Our target was the integrase catalytic domain of the Saccharomyces cerevisiae Ty3-G Gag-Pol polyprotein: LQPLPIAEGRWLDISMDFVTGLPPTSNNLNMILVVVDRFSKRAHFIATRKTLDATQLIDLLFRYIFSYHGFPRTITSDRDVRMTADKYQELTKRLGIKSTMSSANHPQTDGQSERTIQTLNRLLRAYASTNIQNWHVYLPQIEFVYNSTPTRTLGKSPFEIDLGYL

We began with this 63-residue minibinder: DIEKKMMKKFDQYLKKRFSEDEVEERQKEFLKRYKDKISDDQKEFLKELFKDDPELLEFVKKL

A model of the two together, with the target as the first chain:
């Protein structure tokens, strides 16, 4: 009944999710924060730790997302203990950001994130399979490849839609 | 040729996306651009967020 609103501009409405189940690196990186601009489908893949708390999550977002793209109007995410925490909700509210969380059984909210995560996993297998203990080293290449690859639906890459160039 | 252009674009992407110096400079540029849109409450929040980064903390105090 309630499709996500049509994204009206670049980096105003973003989705966010985590990929878990990765082998820990030597610095205990074992999770990937996946952030997707709903307008362009451009994504950022940020290695992090399961021990990440709500304040640390906001710091990652400020450092790697907001400083490049501005504060979004909305963030849509799956239910995760960090995002359901009162602290996360307070922090996003103080920044003027509307935080929207899907239900545990709400696939429509996560359709875009699910497709991006499937692609990320394919790229991890392609680039990191022979050195999976250091998968984080390949995230910059994977992110660049993902954002440079035209989608079948739009015929344009996320970089083309967001930045206007190949 | 094309291969050289792709490697140059990738190298530029890596430098801008993952360089610690570029990330810190981007954070400062963002804060300067948004200074008139940051409420006093948000400014206090940013000071708390950056308390362990003396350079960014001093920058926020001057906004």
């Amino acid at each position: 009944l309630q499709p996500l609103p049509i994204a009206e501009g670049r980096w105003l409405d973003i989705s966010m999710d985590f990929v878990t189940g990765l082998p820990p690196t030597s610095n205990n990186l074992n999770m990937i924060l996946v952030v997707v601009d709903r307008f362009s489908k451009r994504a950022h893949f940020i290695a992090t730790r399961k021990t990440l708390d709500a304040t640390q999550l906001i710091d990652l977002l400020f450092r790697y997302i907001f400083s490049y793209h501005g504060f979004p109007r909305t963030i849509t995410s799956d239910r995760d203990v960090r995002m359901t925490a009162d602290k996360y909700q307070e922090l996003t509210k103080r920044l003027g950001i509307k935080s929207t969380m899907s239900s545990a059984n709400h696939p429509q909210t996560d359709g875009q994130s699910e497709r991006t995560i499937q692609t990320l996993n394919r790229l991890l297998r392609a680039y990191a399979s022979t050195n999976i203990q250091n998968w984080h080293v390949y995230l910059p290449q994977i992110e660049f490849v993902y954002n440079s690859t035209p989608t079948r639906t739009l015929g344009k890459s996320p970089f083309e839609i967001d930045l206007g160039y190949l | 040729d094309i291969e050289k252009k792709m490697m140059k674009k990738f190298d530029q992407y890596l430098k801008k996306r993952f360089s610690e110096d570029e990330v810190e400079e981007r954070q400062k540029e963002f804060l300067k651009r948004y200074k008139d849109k940051i409420s006093d409450d948000q400014k206090e929040f940013l000071k708390e967020l950056f308390k362990d980064d003396p350079e960014l903390l001093e920058f926020v105090k001057k906004l």

The site was largely helical, and the binder met it with three helices. Helix 1 lay against target P140, E143 and F144, helix 2 covered the stretch from F62 to F71, and helix 3 reached L91, R94 and L95. Every structure and binding effect here was computed rather than measured.

## Candidate 1: F45N

F45N in the binder produced slightly looser predicted binding than the template, meaning the best design so far, here the starting one. In helix 3, the phenylalanine had rested against target L91, R94 and L95. Asparagine gave no reliable pose, but a polar amide plausibly suited those leucines less well. F45 stayed.

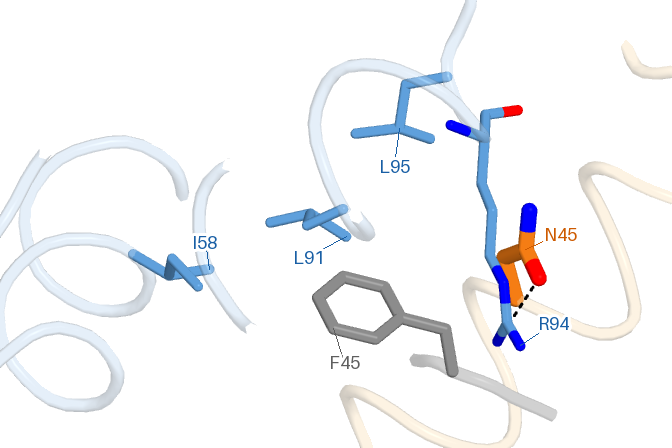
Binder F45N beside target I58, L91, R94 and L95, with the old side chain gray, the new one orange and target residues blue. Here and below, any dashes link polar atoms that lie close in one sampled model; a bond that most other predictions lack is treated as absent in the text.

## Candidate 2: F18L

Relative to the template, F18L made the design a poorer predicted binder. This helix 1 ring had leaned on target P140. Aromatic faces often pair well with proline, which leucine may have failed to imitate, though the mutant could not be placed confidently. The mutation was dropped.

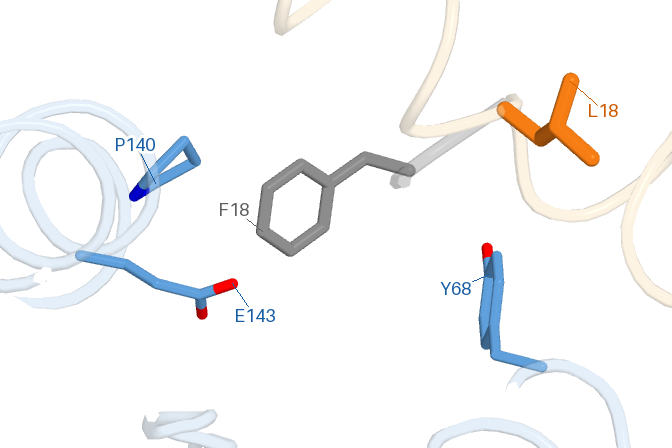
Binder F18L with target Y68, P140 and E143.

## Candidate 3: D36G

Following D36G, the target was expected to be bound about as well as by the template. The aspartate, in helix 2, had no lasting contact with the target, so perhaps there was little to lose. The mutant's pose was uncertain, and D36 remained.

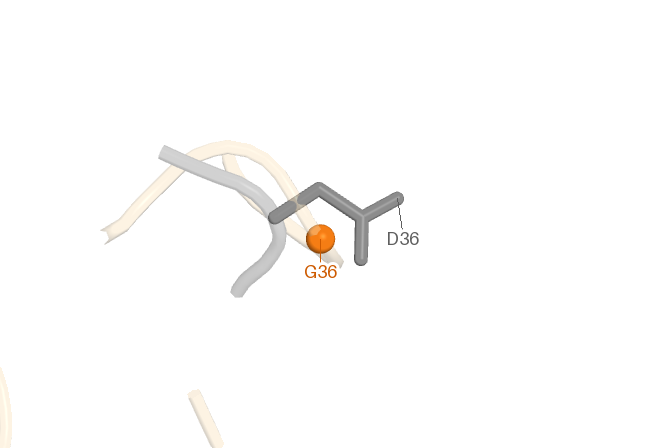
Binder D36G, with no target residue near enough to draw.

## Candidate 4: R17N

R17N, compared with the template, produced roughly equivalent modelled binding. From helix 1, arginine had hydrogen-bonded to target H44 and the Y64 backbone, and formed a salt bridge with E143. Those contacts did not explain why replacing it cost so little, and no dependable pose emerged for asparagine. The template stood.

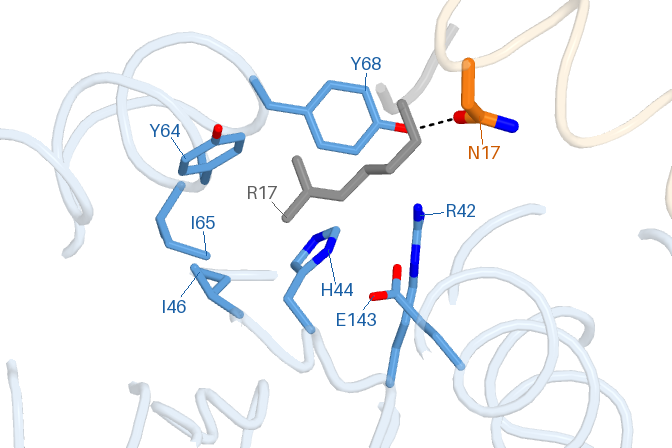
Binder R17N among target residues including H44, Y64, Y68 and E143.

## Candidate 5: R26N

Relative to the template, R26N made the design a better predicted binder. In helix 2, arginine had simply lain against target S67 and Y68. Asparagine still touched Y68 and now hydrogen-bonded to both the side chain and backbone of S67, suggesting that a short amide matched this spot. Although binder E20 lost its salt bridge to target R63, this candidate became the template.

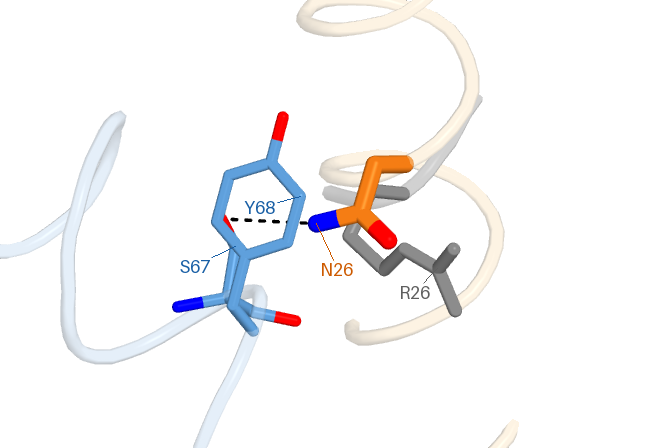
Binder R26N with target S67 and Y68.

## Candidate 6: F30Y

Following F30Y, the target was predicted to be bound far worse than by the template. This helix 2 phenylalanine had nestled among target F62, F66, S67, G70 and F71. An added hydroxyl may have been hard to accommodate as the ring sat in this particular template, but there was no trustworthy pose to check. F30 stayed.

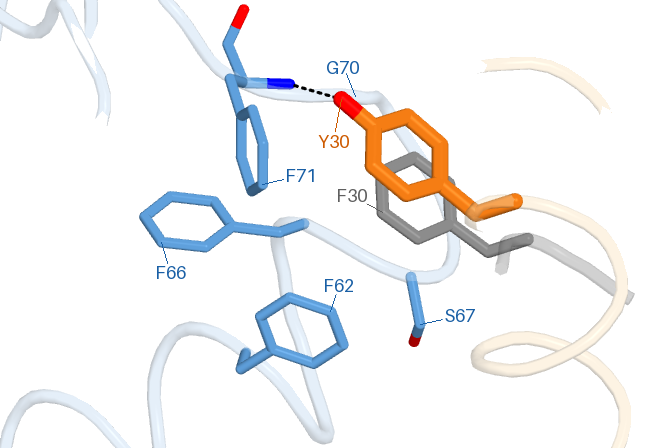
Binder F30Y with target F62, F66, S67, G70 and F71.

## Candidate 7: L31M

L31M produced computed binding about equal to the template's. The helix 2 leucine had touched target F62, whereas methionine found no stable partner. The pose shifted, with binder R17 leaving target H44 for P140 and the backbone of target F45. Gains and losses may have cancelled, and the mutation was not kept.

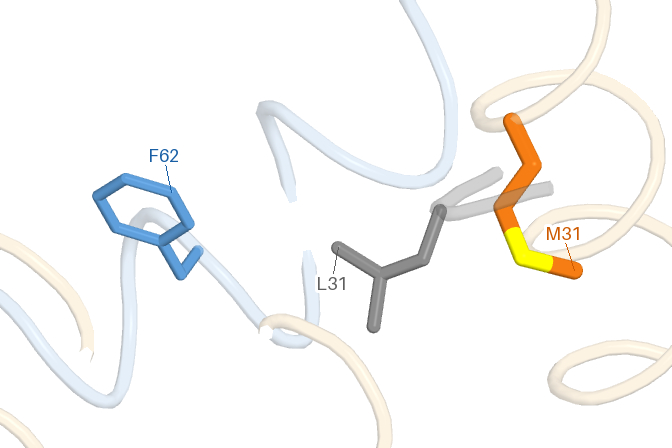
Binder L31M with target F62.

## Candidate 8: N26Q

Against the template, N26Q made the design a poorer binder in the prediction. Glutamine still reached target Y68 and the S67 backbone, but lost the hydrogen bond to the serine's side chain. One extra methylene probably put the amide out of register, although contacts elsewhere changed too. N26 was retained.

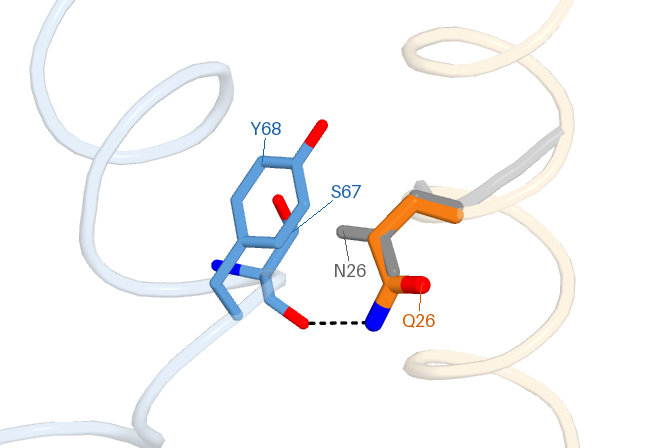
Binder N26Q with target S67 and Y68.

## Candidate 9: R17T

After R17T, the target was expected to be bound worse than by the template. Threonine only grazed target Y64, Y68 and E143, giving up arginine's hydrogen bonds and salt bridge. Remember, though, that asparagine had been tolerated in the earlier template. Lost arginine contacts were therefore perhaps only part of the story, and threonine's branched shape may have sat poorly in this helix. R17 stayed.

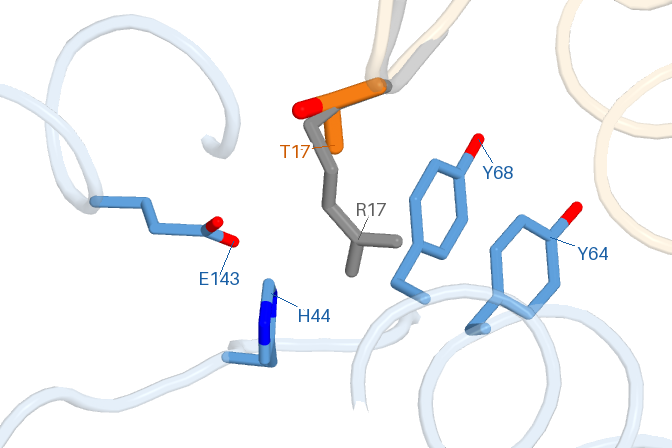
Binder R17T with target H44, Y64, Y68 and E143.

## Candidate 10: N26F

N26F, compared with the template, produced far looser predicted binding. A phenyl ring could not supply asparagine's hydrogen bonds to target S67, and its bulk may have crowded Y68. With no settled pose, that remained an inference. The template kept its asparagine.

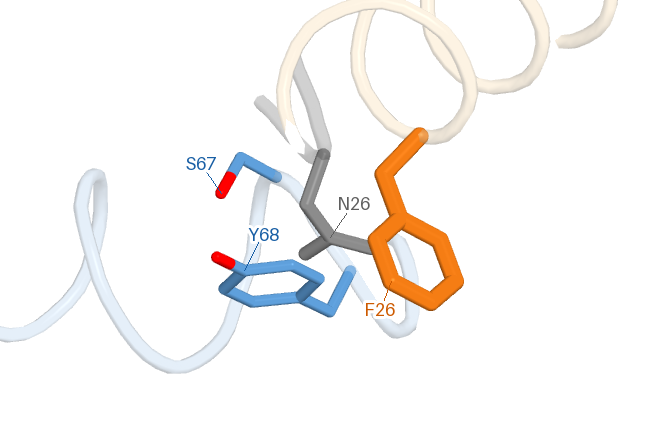
Binder N26F with target S67 and Y68, the old binder overlaid on the new pose.

## Candidate 11: L49I

Relative to the template, L49I gave a poorer modelled binder. Both side chains, in helix 3, met target I58, D59 and F62, so the local contacts offered no explanation. Farther away, binder F10 and L14 lost touch with target Q141 and P140 respectively, hinting at a subtle change in seating. L49 remained.

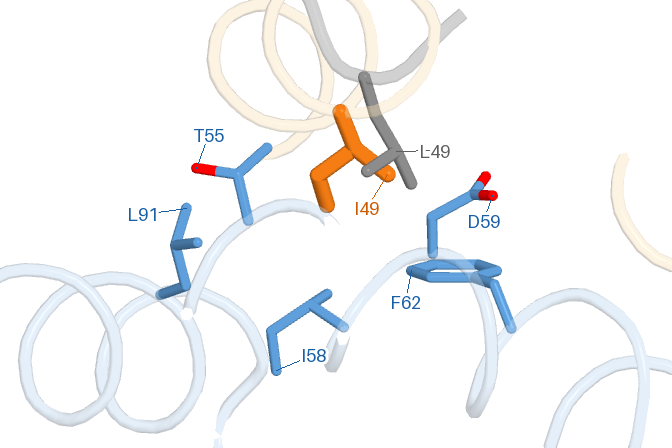
Binder L49I with target T55, I58, D59, F62 and L91.

## Candidate 12: F45V

Following F45V, the target was predicted to be bound far better than by the template. Valine gave up target I58 but held on to L91, R94 and L95. Around it, binder Q42 settled against target F71 and L95, and binder E48 gained a salt bridge to target K87. Meanwhile, binder D41 let go of target R94, and binder F30 of target F66.

A smaller side chain may have let helix 3 seat more comfortably. Since asparagine had not helped, it apparently needed to be nonpolar as well. This became the template, carrying R26N and F45V.

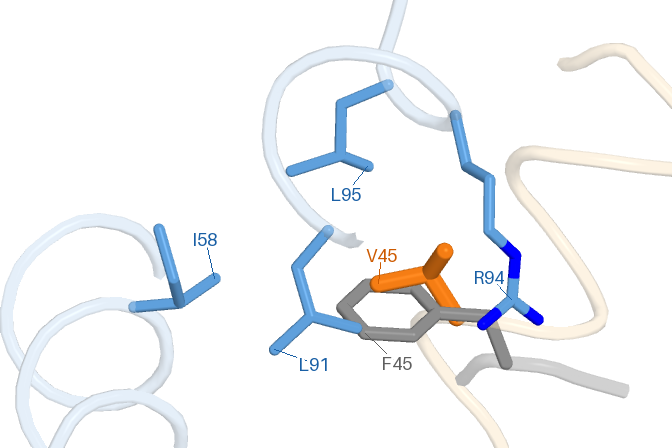
Binder F45V with target I58, L91, R94 and L95.

## Candidate 13: F30Y

F30Y, compared with this new template, produced about equivalent predicted binding. Tyrosine kept the ring's contacts with target F62, S67, G70 and F71, while binder E24 and Q27 gained polar interactions with target R63. Only F45V separated this candidate from the earlier tyrosine mutant, so valine may have changed the fit enough to admit a hydroxyl. The mutation was not carried forward.

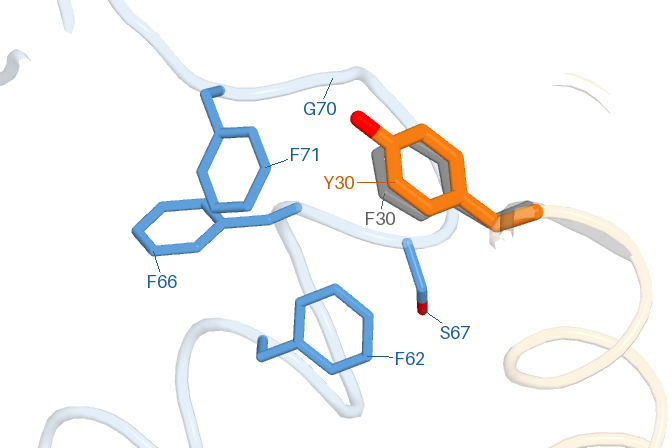
Binder F30Y beside target F62, F66, S67, G70 and F71.

## Candidate 14: K9N and Q27M

Relative to the template, K9N and Q27M together made a slightly better predicted binder. In helix 1, lysine had only brushed target Y165, whereas asparagine lay against F144. In helix 2, methionine kept glutamine's partners, target F62 and R63, perhaps offering the aromatic ring a greasier neighbour. Neither mutation was tested alone, so neither could take the credit. Both entered the template.

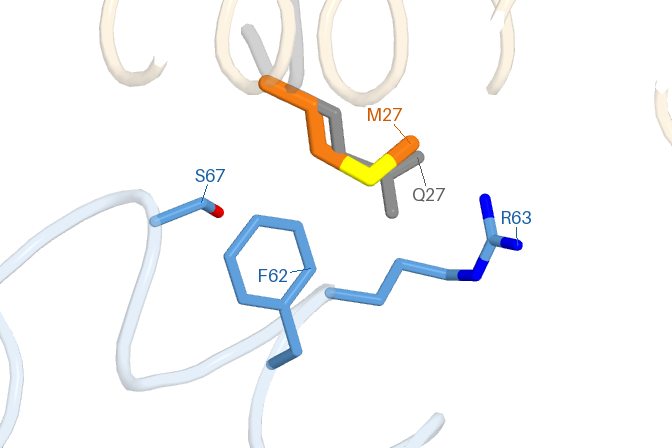
Binder Q27M with target F62, R63 and S67.

## Candidate 15: Q42Y

Following Q42Y, the target was expected to be bound far worse than by the template. In helix 3, glutamine had touched target F71 and L95 and hydrogen-bonded to the L95 backbone. Tyrosine preserved the L95 interactions but traded F71 for L1 and R94. Binder F30 also lost target G70, and binder E48 its salt bridge to target R94, so the larger ring may have disturbed its neighbours' fit. Q42 stayed.

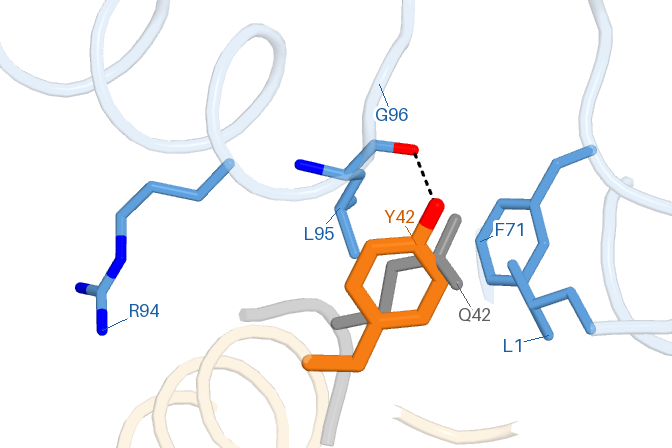
Binder Q42Y with target L1, F71, R94, L95 and G96.

## The resulting design

The best design overall was candidate 14, carrying K9N, R26N, Q27M and F45V, and predicted to bind far better than the start: DIEKKMMKNFDQYLKKRFSEDEVEENMKEFLKRYKDKISDDQKEVLKELFKDDPELLEFVKKL

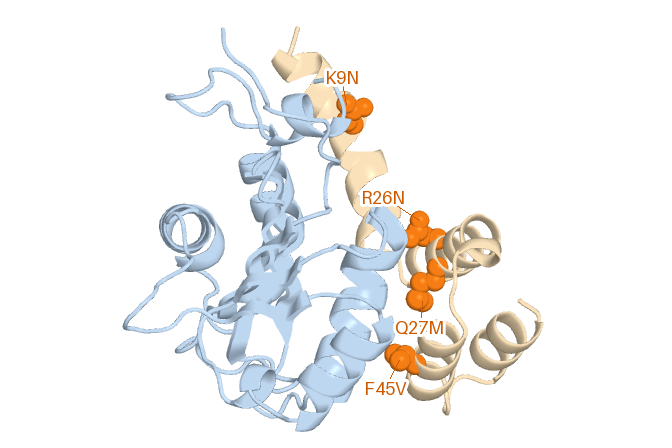
The whole final complex, with the target pale blue, the binder pale orange and side chains changed from the start as orange spheres.

So what did this target want? The predictions favored a hydrophobic centre, with binder M27, F30, L31, L46 and F50 gathered around target F62, and leucine rather than isoleucine at nearby position 49. Along helix 1, binder F10, Y13, L14 and F18 covered the target's P140 to F144 stretch, with a ring preferred to leucine at 18. Binder R17 added hydrogen bonds, though asparagine was tolerated there in the starting design.

The clearest predicted gains came from smaller side chains with matching chemistry: asparagine at binder position 26 to hydrogen-bond with target S67, and valine at 45 against target L91 and L95. The predictions argued against longer or aromatic residues at binder position 26, threonine at 17, tyrosine in place of glutamine at 42 and, mildly, asparagine at 45. At 30, they favored phenylalanine as the safer choice, since tyrosine was tolerated only once V45 was in place.